# Designing a minibinder against a histidine phosphatase family protein

The target is a histidine phosphatase family protein from Gammaproteobacteria.

Target sequence: MTQRLMLLRHAKAVTWEPGCDDFSRVLAEKGQRHMQKLAAWMTDNVAVPERVLCSTAARTVETLAPLLRAWGDDAPAVSYLDSLYHASTGQIHHLATEALAGADSALLVGHNPGFESLSLGLMSDADYRRHQRMATGTLGVFDFAAGFDGGEHDGRLAHWVTRKDL

Starting binder sequence: RDRELERVADEYSAEAIAYLDAIFEEMDDAEDPSEQQRIIEKYAEDAKDNPEFREVLEIYLRRR

In silico complex, binder last:
Amino acid sequence: MTQRLMLLRHAKAVTWEPGCDDFSRVLAEKGQRHMQKLAAWMTDNVAVPERVLCSTAARTVETLAPLLRAWGDDAPAVSYLDSLYHASTGQIHHLATEALAGADSALLVGHNPGFESLSLGLMSDADYRRHQRMATGTLGVFDFAAGFDGGEHDGRLAHWVTRKDL
Amino acid sequence: RDRELERVADEYSAEAIAYLDAIFEEMDDAEDPSEQQRIIEKYAEDAKDNPEFREVLEIYLRRR
């Protein structure tokens, strides 16, 4: 049975500075415009996920908001999880496994380096040769024909959508 | 794949991980080599009294 995992790194945020409250950094205007375009693209190209998990950081919440608005009444309930804030690759993998237990699709919204590391680790060698970075606002959509089993990272990359593709 | 990055969130403080994420974010938009170098120098200066920041910066630099 096919399961779909969607991984979204937050869009461009206001610049980090030493001593700033990283948790509360909001999207920059460029990131806001990016998410309007990505939301429109997702409405036309991917089904609404059954489960959504989102880091509690301001920039991830703001990244998700245009998607929720585009989905309207079809939007699933969102789990806002502190554990996704700068989560390790292993923690993200664990949360994805739990989100797909009993669901056919899930979207997770979070941060690098963990999101990039998991996404690139799920790629075939051919896809990895084409996609070496997960920039802000990049969506990776992975399909697992035999289900997401946690022990095999053998997903088919259905979409890799960067700002430049929009 | 890059095993050093897989370990960072397990081995370093939340502050060091935020610092590393910020480097990735700023470098995402920097295509000009001199802008890339300016960003690296900025983050190196921010790290000069912070051993953990220096360690994660070195991980980023080995990866580039």

All structures and binding effects here are predictions drawn from computer models of the interface, not measurements.

## The arginine-rich patch and the binder's termini

Binder D28, in helix 2, forms a salt bridge with target R9, rests against A135 and hydrogen-bonds to the T136 backbone. What does D28Y do?

Prediction: The modelled interaction gets weaker. The tyrosine lies against target R133, A135 and R163 but makes neither polar contact, suggesting that aromatic packing cannot replace a carboxylate here. The starting binder remains the template, the best design so far, on which new mutations are made.

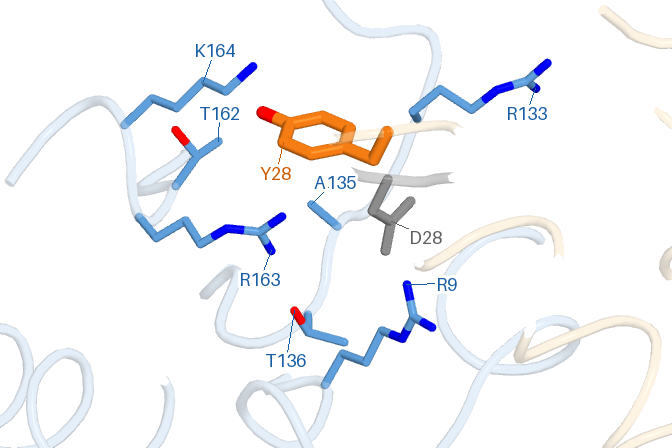
D28Y near target R9, A135 and T136, with the old side chain gray, the new one orange and target residues blue. Only one of the repeated predictions is pictured each time, with dashes for its possible hydrogen bonds; some don't hold up in repeat predictions, and the text doesn't count them.

In helix 4, binder R63 pairs with target E116 but sits close to the like-charged R133. How does R63K fare?

Prediction: Predicted affinity is about the same, so the template stays. The lysine loses the salt bridge and only grazes R133. Perhaps attraction and repulsion were roughly cancelling.

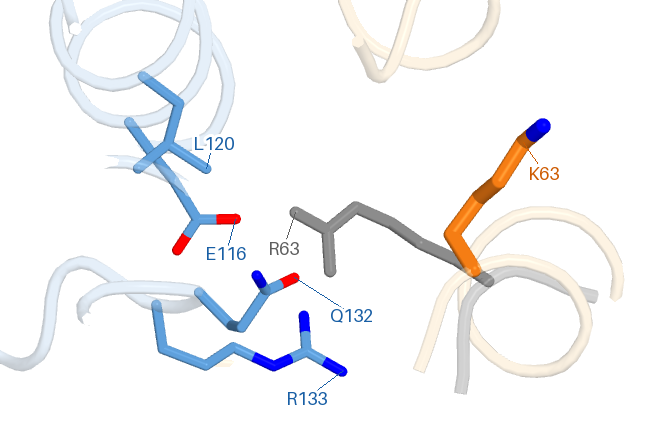
R63K beside target E116 and R133.

Binder R1, in the N-terminal loop, bonds to the backbone of target L120 and M123, pairs with D125 and lies against L120 and Y128. Binder F24, in helix 2, brushes R9, N112, P113, E116 and R133. What follows from R1Y with F24H?

Prediction: Predicted affinity falls, and both are discarded. Y1 rests on target L120, G121 and Y128 without the polar bonds, while H24 makes only glancing contact. Either could be responsible.

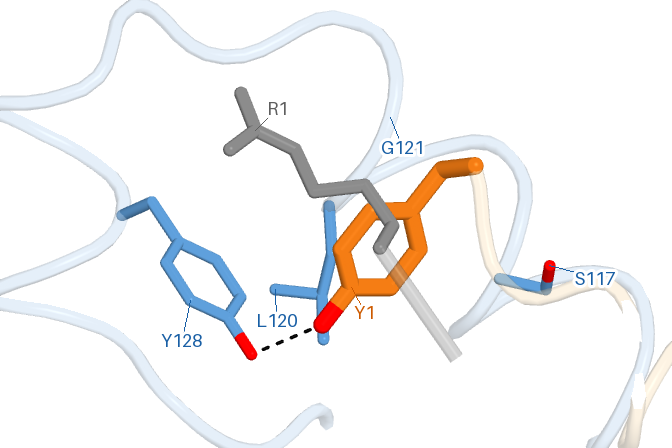
R1Y near target L120, G121 and Y128, with the old binder laid onto the new pose.

## Helix 2 and its neighbors

Binder E25 hydrogen-bonds to target K12 through its own backbone, bonds to the A13 backbone, pairs with R25 and touches T136. What happens with E25L?

Prediction: The modelled interaction gets much weaker, and the mutation is dropped. No reliable binding arrangement emerges, so the new contacts are unknown. A plausible cause is that leucine's side chain cannot hydrogen-bond in these polar surroundings.

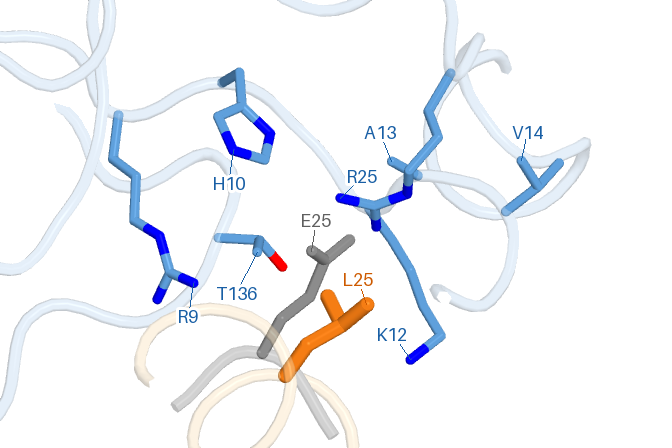
E25L among target K12, A13, R25 and T136.

Binder D28 engages target R9, A135 and T136, while binder R63 sits between E116 and R133. What do D28E and R63Y do together?

Prediction: Predicted affinity rises, and this design becomes the template. E28 keeps the aspartate's contacts and adds packing and another hydrogen bond with target T136, probably through its longer reach. Y63 finds no consistent partner, though it removes a positive charge near R133. The two contributions cannot be separated.

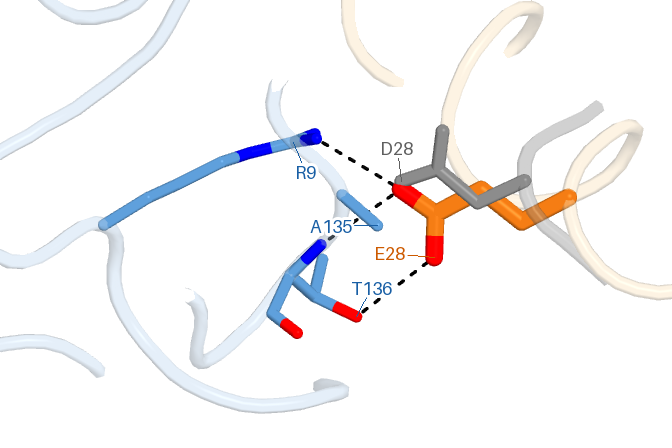
D28E with target R9, A135 and T136.

Binder R3, in the N-terminal loop, pairs with target E116 near R133, and binder A9, in helix 1, touches S88. How does R3E with A9T compare?

Prediction: The modelled interaction is essentially unchanged, and the template stands. E3 has no lasting contact, while T9 adds packing on target P113 and a bond to the T89 backbone. The gains and losses may offset each other.

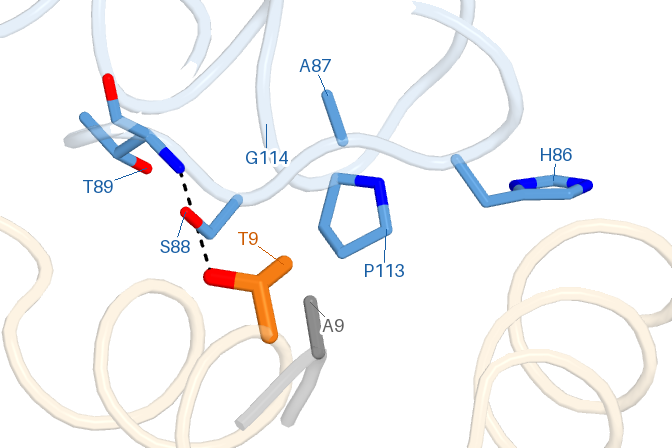
A9T near target S88, T89 and P113.

Binder R1 holds the target's L120 to Y128 stretch, and binder E25 contacts K12, A13, R25 and T136. What is the effect of R1Y with E25Q?

Prediction: The modelled interaction gets weaker, so neither carries forward. Y1 makes no stable contact. Q25 keeps the bond to the target A13 backbone but loses the R25 salt bridge and the K12 hydrogen bond. Both positions give up polar contacts, leaving the cause ambiguous.

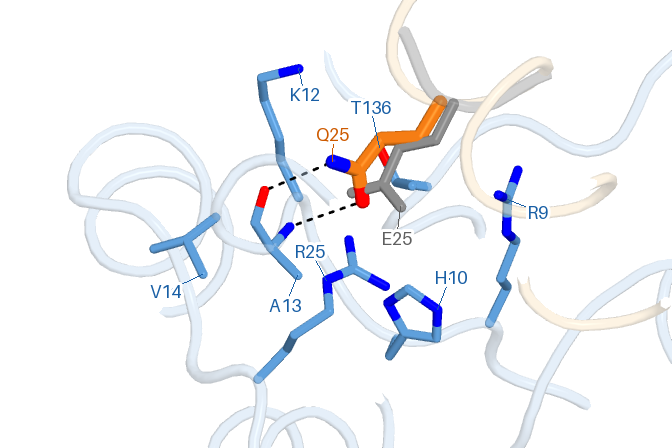
E25Q near target K12, A13, R25 and T136.

Binder I17, in helix 2, rests against target H86 and P113. Does I17V change anything?

Prediction: Predicted affinity rises, and V17 joins the template. Valine touches the same residues, so the contacts do not explain the gain. The smaller side chain may simply fit more comfortably.

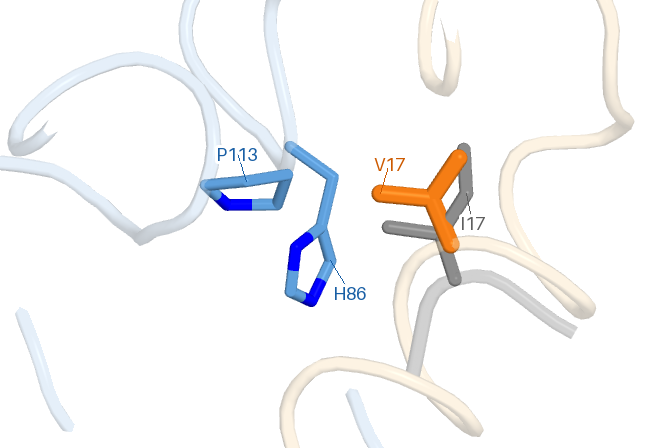
I17V against target H86 and P113.

## The flanks around target S88 and W16

In this template, binder R3 pairs with target E152, and binder D10, in helix 1, hydrogen-bonds to S88. What comes of R3D with D10S?

Prediction: Predicted affinity falls, and the template is retained. D3 has no regular partner, and S10 scarcely reaches target S88. Losing either bond could matter, as could placing an acid near E152.

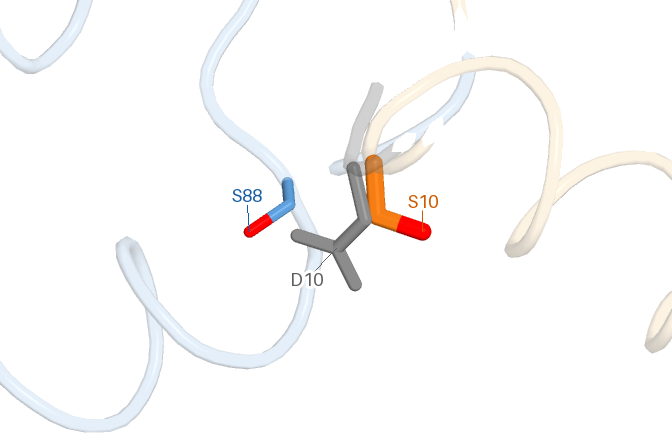
D10S beside target S88.

In helix 3, binder K42 bonds to the backbone of target W16, and binder Y43 lies against that tryptophan. What about K42R with Y43A?

Prediction: The modelled interaction gets weaker, and the pair is set aside. Neither new residue maintains contact with the target. Alanine is probably too small to cover W16, though the lost lysine bond may also count.

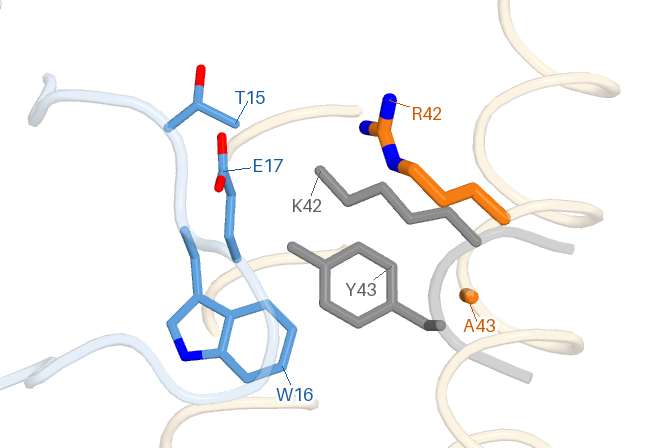
K42R and Y43A near target T15, W16 and E17.

Binder A9 touches target S88, and binder E28 engages R9, A135 and T136. How does the template respond to A9P with E28D?

Prediction: Predicted affinity holds roughly level, so nothing is adopted. P9 contacts target A87, S88 and P113. D28 keeps the R9 salt bridge and the T136 backbone bond but loses the other T136 contacts. Proline's added packing may compensate, or the shorter acid may cost little.

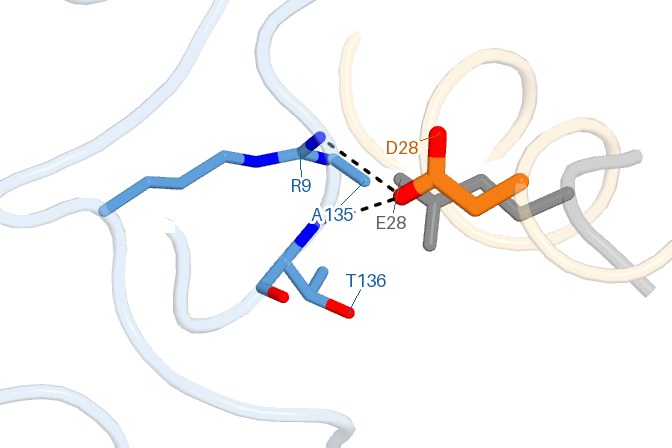
E28D with target R9, A135 and T136.

## The central contacts and their periphery

Binder F24 now leans on target R133, while binder E25 contacts K12, A13, R25 and T136. What do F24M and E25Q do together?

Prediction: The modelled interaction gets stronger, making this the new template. M24 settles against target N112 and P113. Q25 keeps the A13 backbone bond without the R25 salt bridge, and binder D21 gains hydrogen bonds to target R9 and H10.

Flexible methionine may help the helix seat itself, though neither mutation is tested alone. Glutamine's acceptance suggests that position 25 needs hydrogen bonding more than charge, which also fits the leucine result.

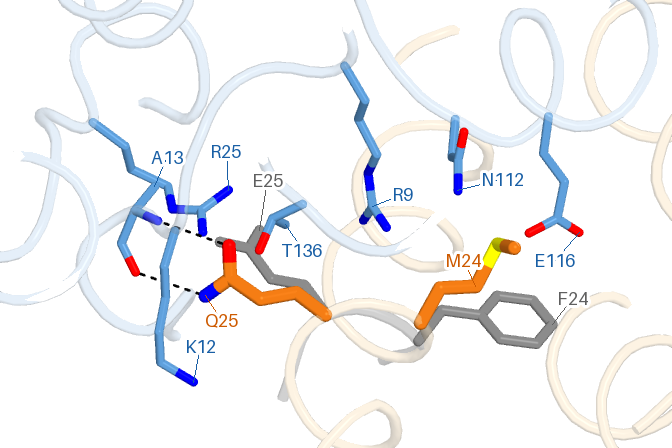
E25Q and F24M near target K12, A13, N112 and T136.

Binder R3 pairs with target E152, and binder D10 now only skims S88. What results from R3N with D10E?

Prediction: There is no clear shift in predicted affinity, and the template stays. N3 brushes target E116 and S117, while E10 remains marginal at S88. The E152 salt bridge appears dispensable here.

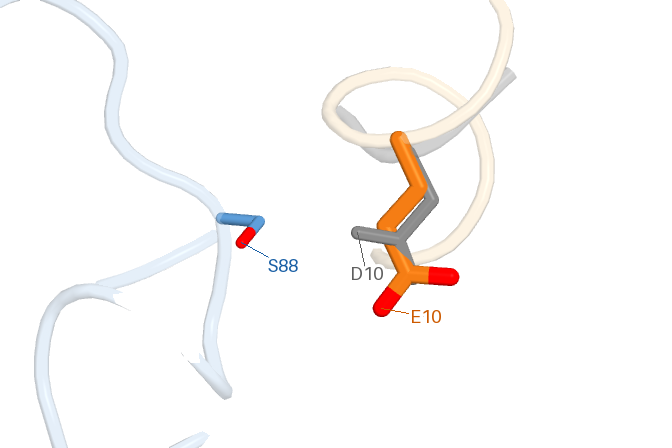
D10E beside target S88.

With binder R3 paired to target E152 and binder Y43 resting on W16, how does R3N with Y43W fare?

Prediction: Predicted affinity falls, and both are left behind. N3 bonds to target S117 and W43 still contacts W16, but binder K42 loses a salt bridge to target E17. Since R3N was tolerated alongside D10E, the bulkier tryptophan is the likelier cause.

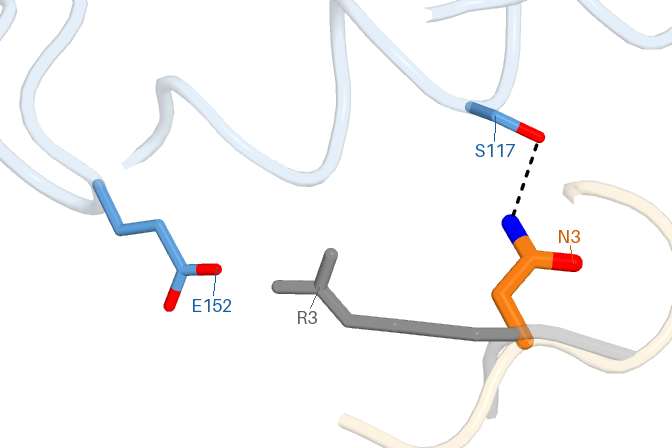
R3N near target S117 and E152.

Binder D46, in helix 3, lies against target W16 and P18, while binder D49, in the following loop, has no consistent contact. What do D46Y and D49G bring?

Prediction: The modelled interaction stays about as strong, leaving the template in place. Y46 touches the same target residues, and G49 remains uninvolved. A larger ring at this edge seems to add little.

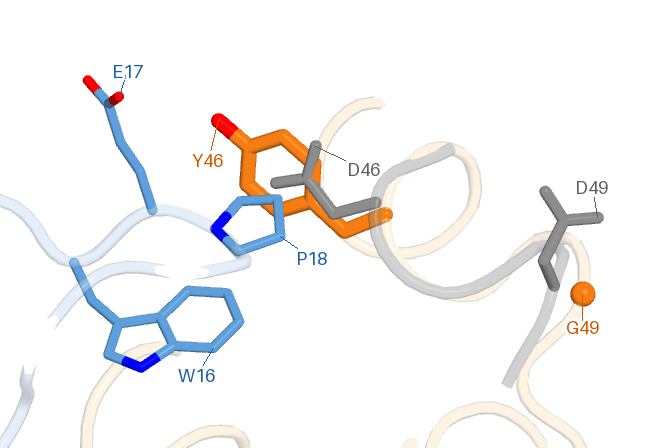
D46Y and D49G, shown with target W16, E17 and P18.

Binder M24 rests on target N112 and P113, and binder E28 engages R9, A135 and T136. What is the outcome of M24E with E28D?

Prediction: Predicted affinity falls sharply, and the design is rejected. E24 bonds to target N112 and pairs with R133, but sits near the negative E116. D28 pairs with R9 and R133 yet loses T136, and binder D21 loses N112. Because E28D was tolerated alongside A9P, the charge at 24 is the stronger suspect. Added salt bridges do not guarantee a better design.

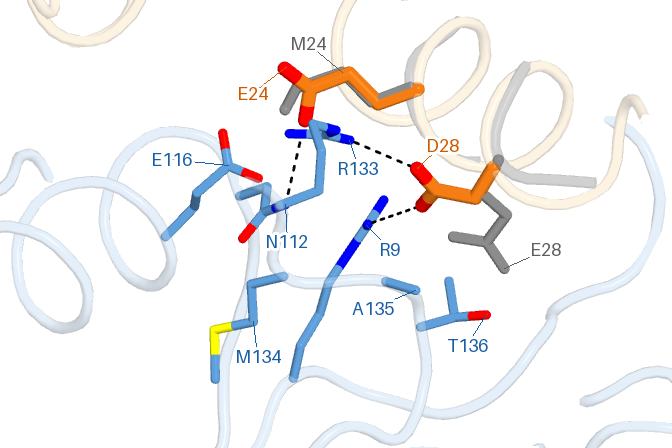
E28D and M24E among target R9, N112, E116, R133 and T136.

## Target R9 and the L120 to Y128 stretch

Binder R1 bonds to the backbone of target L120, M123 and S124, pairs with D125 and touches Y128. Binder E28 links R9 and T136. What happens with R1S and E28M?

Prediction: The modelled interaction gets weaker, so the template is kept. S1 has no persistent contact. M28 lies against target R133, M134 and A135 without the acid's polar bonds. That echoes D28Y, although the arginine is lost here too.

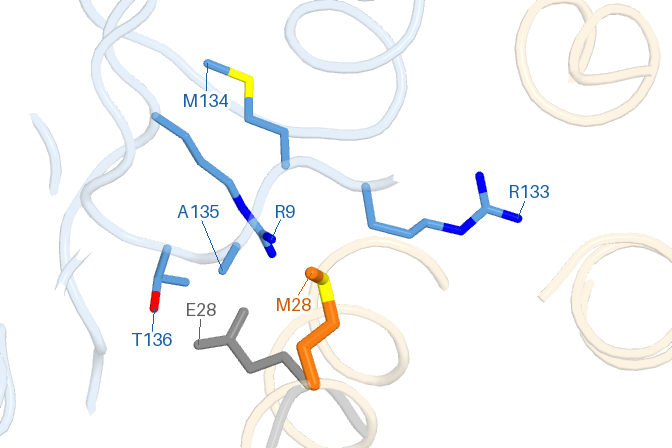
E28M near target R9, R133, A135 and T136.

Binder R1 makes those same contacts, while binder A14, in helix 2, hardly reaches target H86. How does R1V with A14L compare?

Prediction: Predicted affinity is much the same, and the template stands. V1 only brushes target S117, L120 and G121, and L14 grazes Y85 and H86. Unless leucine compensates in some unseen way, the arginine's many bonds contribute less than they appear to.

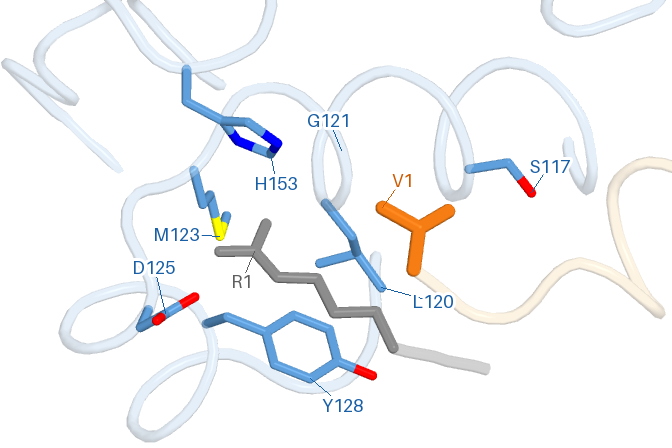
R1V near target L120, D125 and Y128.

Binder R1 spans target L120 to Y128, and binder E28 holds R9, A135 and T136. What do R1K and E28H do?

Prediction: The modelled interaction gets far weaker, and neither is kept. K1 retains only target Y128, and H28 only A135. Given the tolerance of R1V, losing the acid at 28 is probably the larger problem.

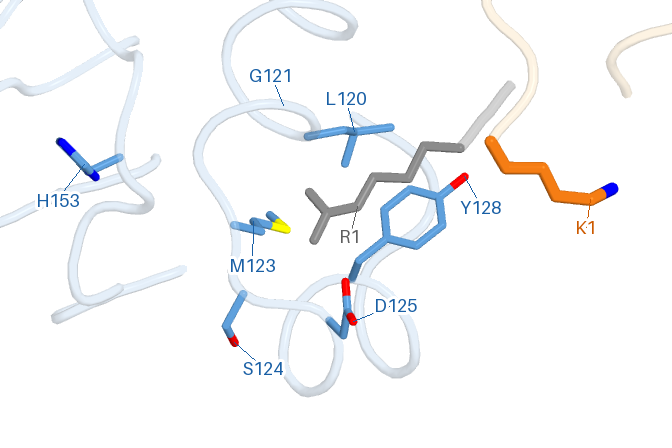
R1K near target L120, D125 and Y128.

## What the target wants from a binder

The best design carries I17V, F24M, E25Q, D28E and R63Y. Its predicted affinity is far above that of the starting binder, and its interface is modelled with confidence.

Best binder sequence: RDRELERVADEYSAEAVAYLDAIMQEMEDAEDPSEQQRIIEKYAEDAKDNPEFREVLEIYLRYR

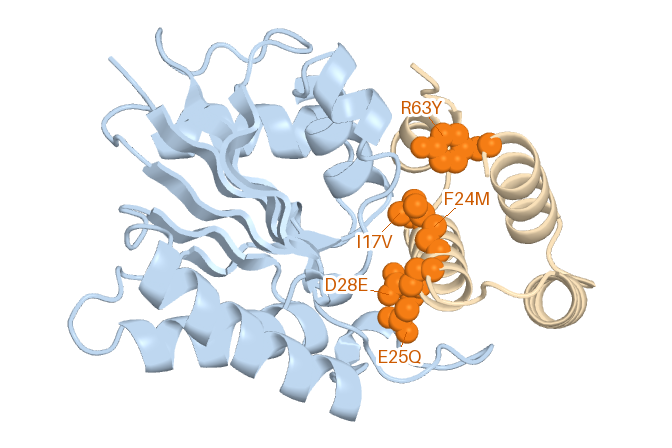
The whole final complex, with the target pale blue, the binder pale orange and side chains that differ from the start as orange spheres.

The predictions favor an interface centered on binder helix 2. Position 28 wants an acid facing target R9, with glutamate also bonding well to T136. Binder D21 meets target R9, R59, H10 and N112, but is never mutated, so its importance is inferred from contacts alone. Position 25 suits a hydrogen-bonding side chain near target A13, and glutamine serves well when paired with methionine at 24, against N112 and P113. At 17, beside target H86, valine is preferred to isoleucine.

On the flank, the models favor keeping binder Y43 against target W16, which binder Y19, A22, D46 and F53 also touch. Binder Y63 ends up contacting target E116 and R133, though its own contribution is unresolved. Positions 1, 3, 9, 10, 14, 46 and 49 each tolerate some substitution, with no predicted gain.

The predictions argue most directly against tyrosine at 28 and leucine at 25. With less certainty, since these come from paired mutations, they also disfavor methionine or histidine at 28, glutamate at 24, tyrosine at 1, and alanine or tryptophan at 43.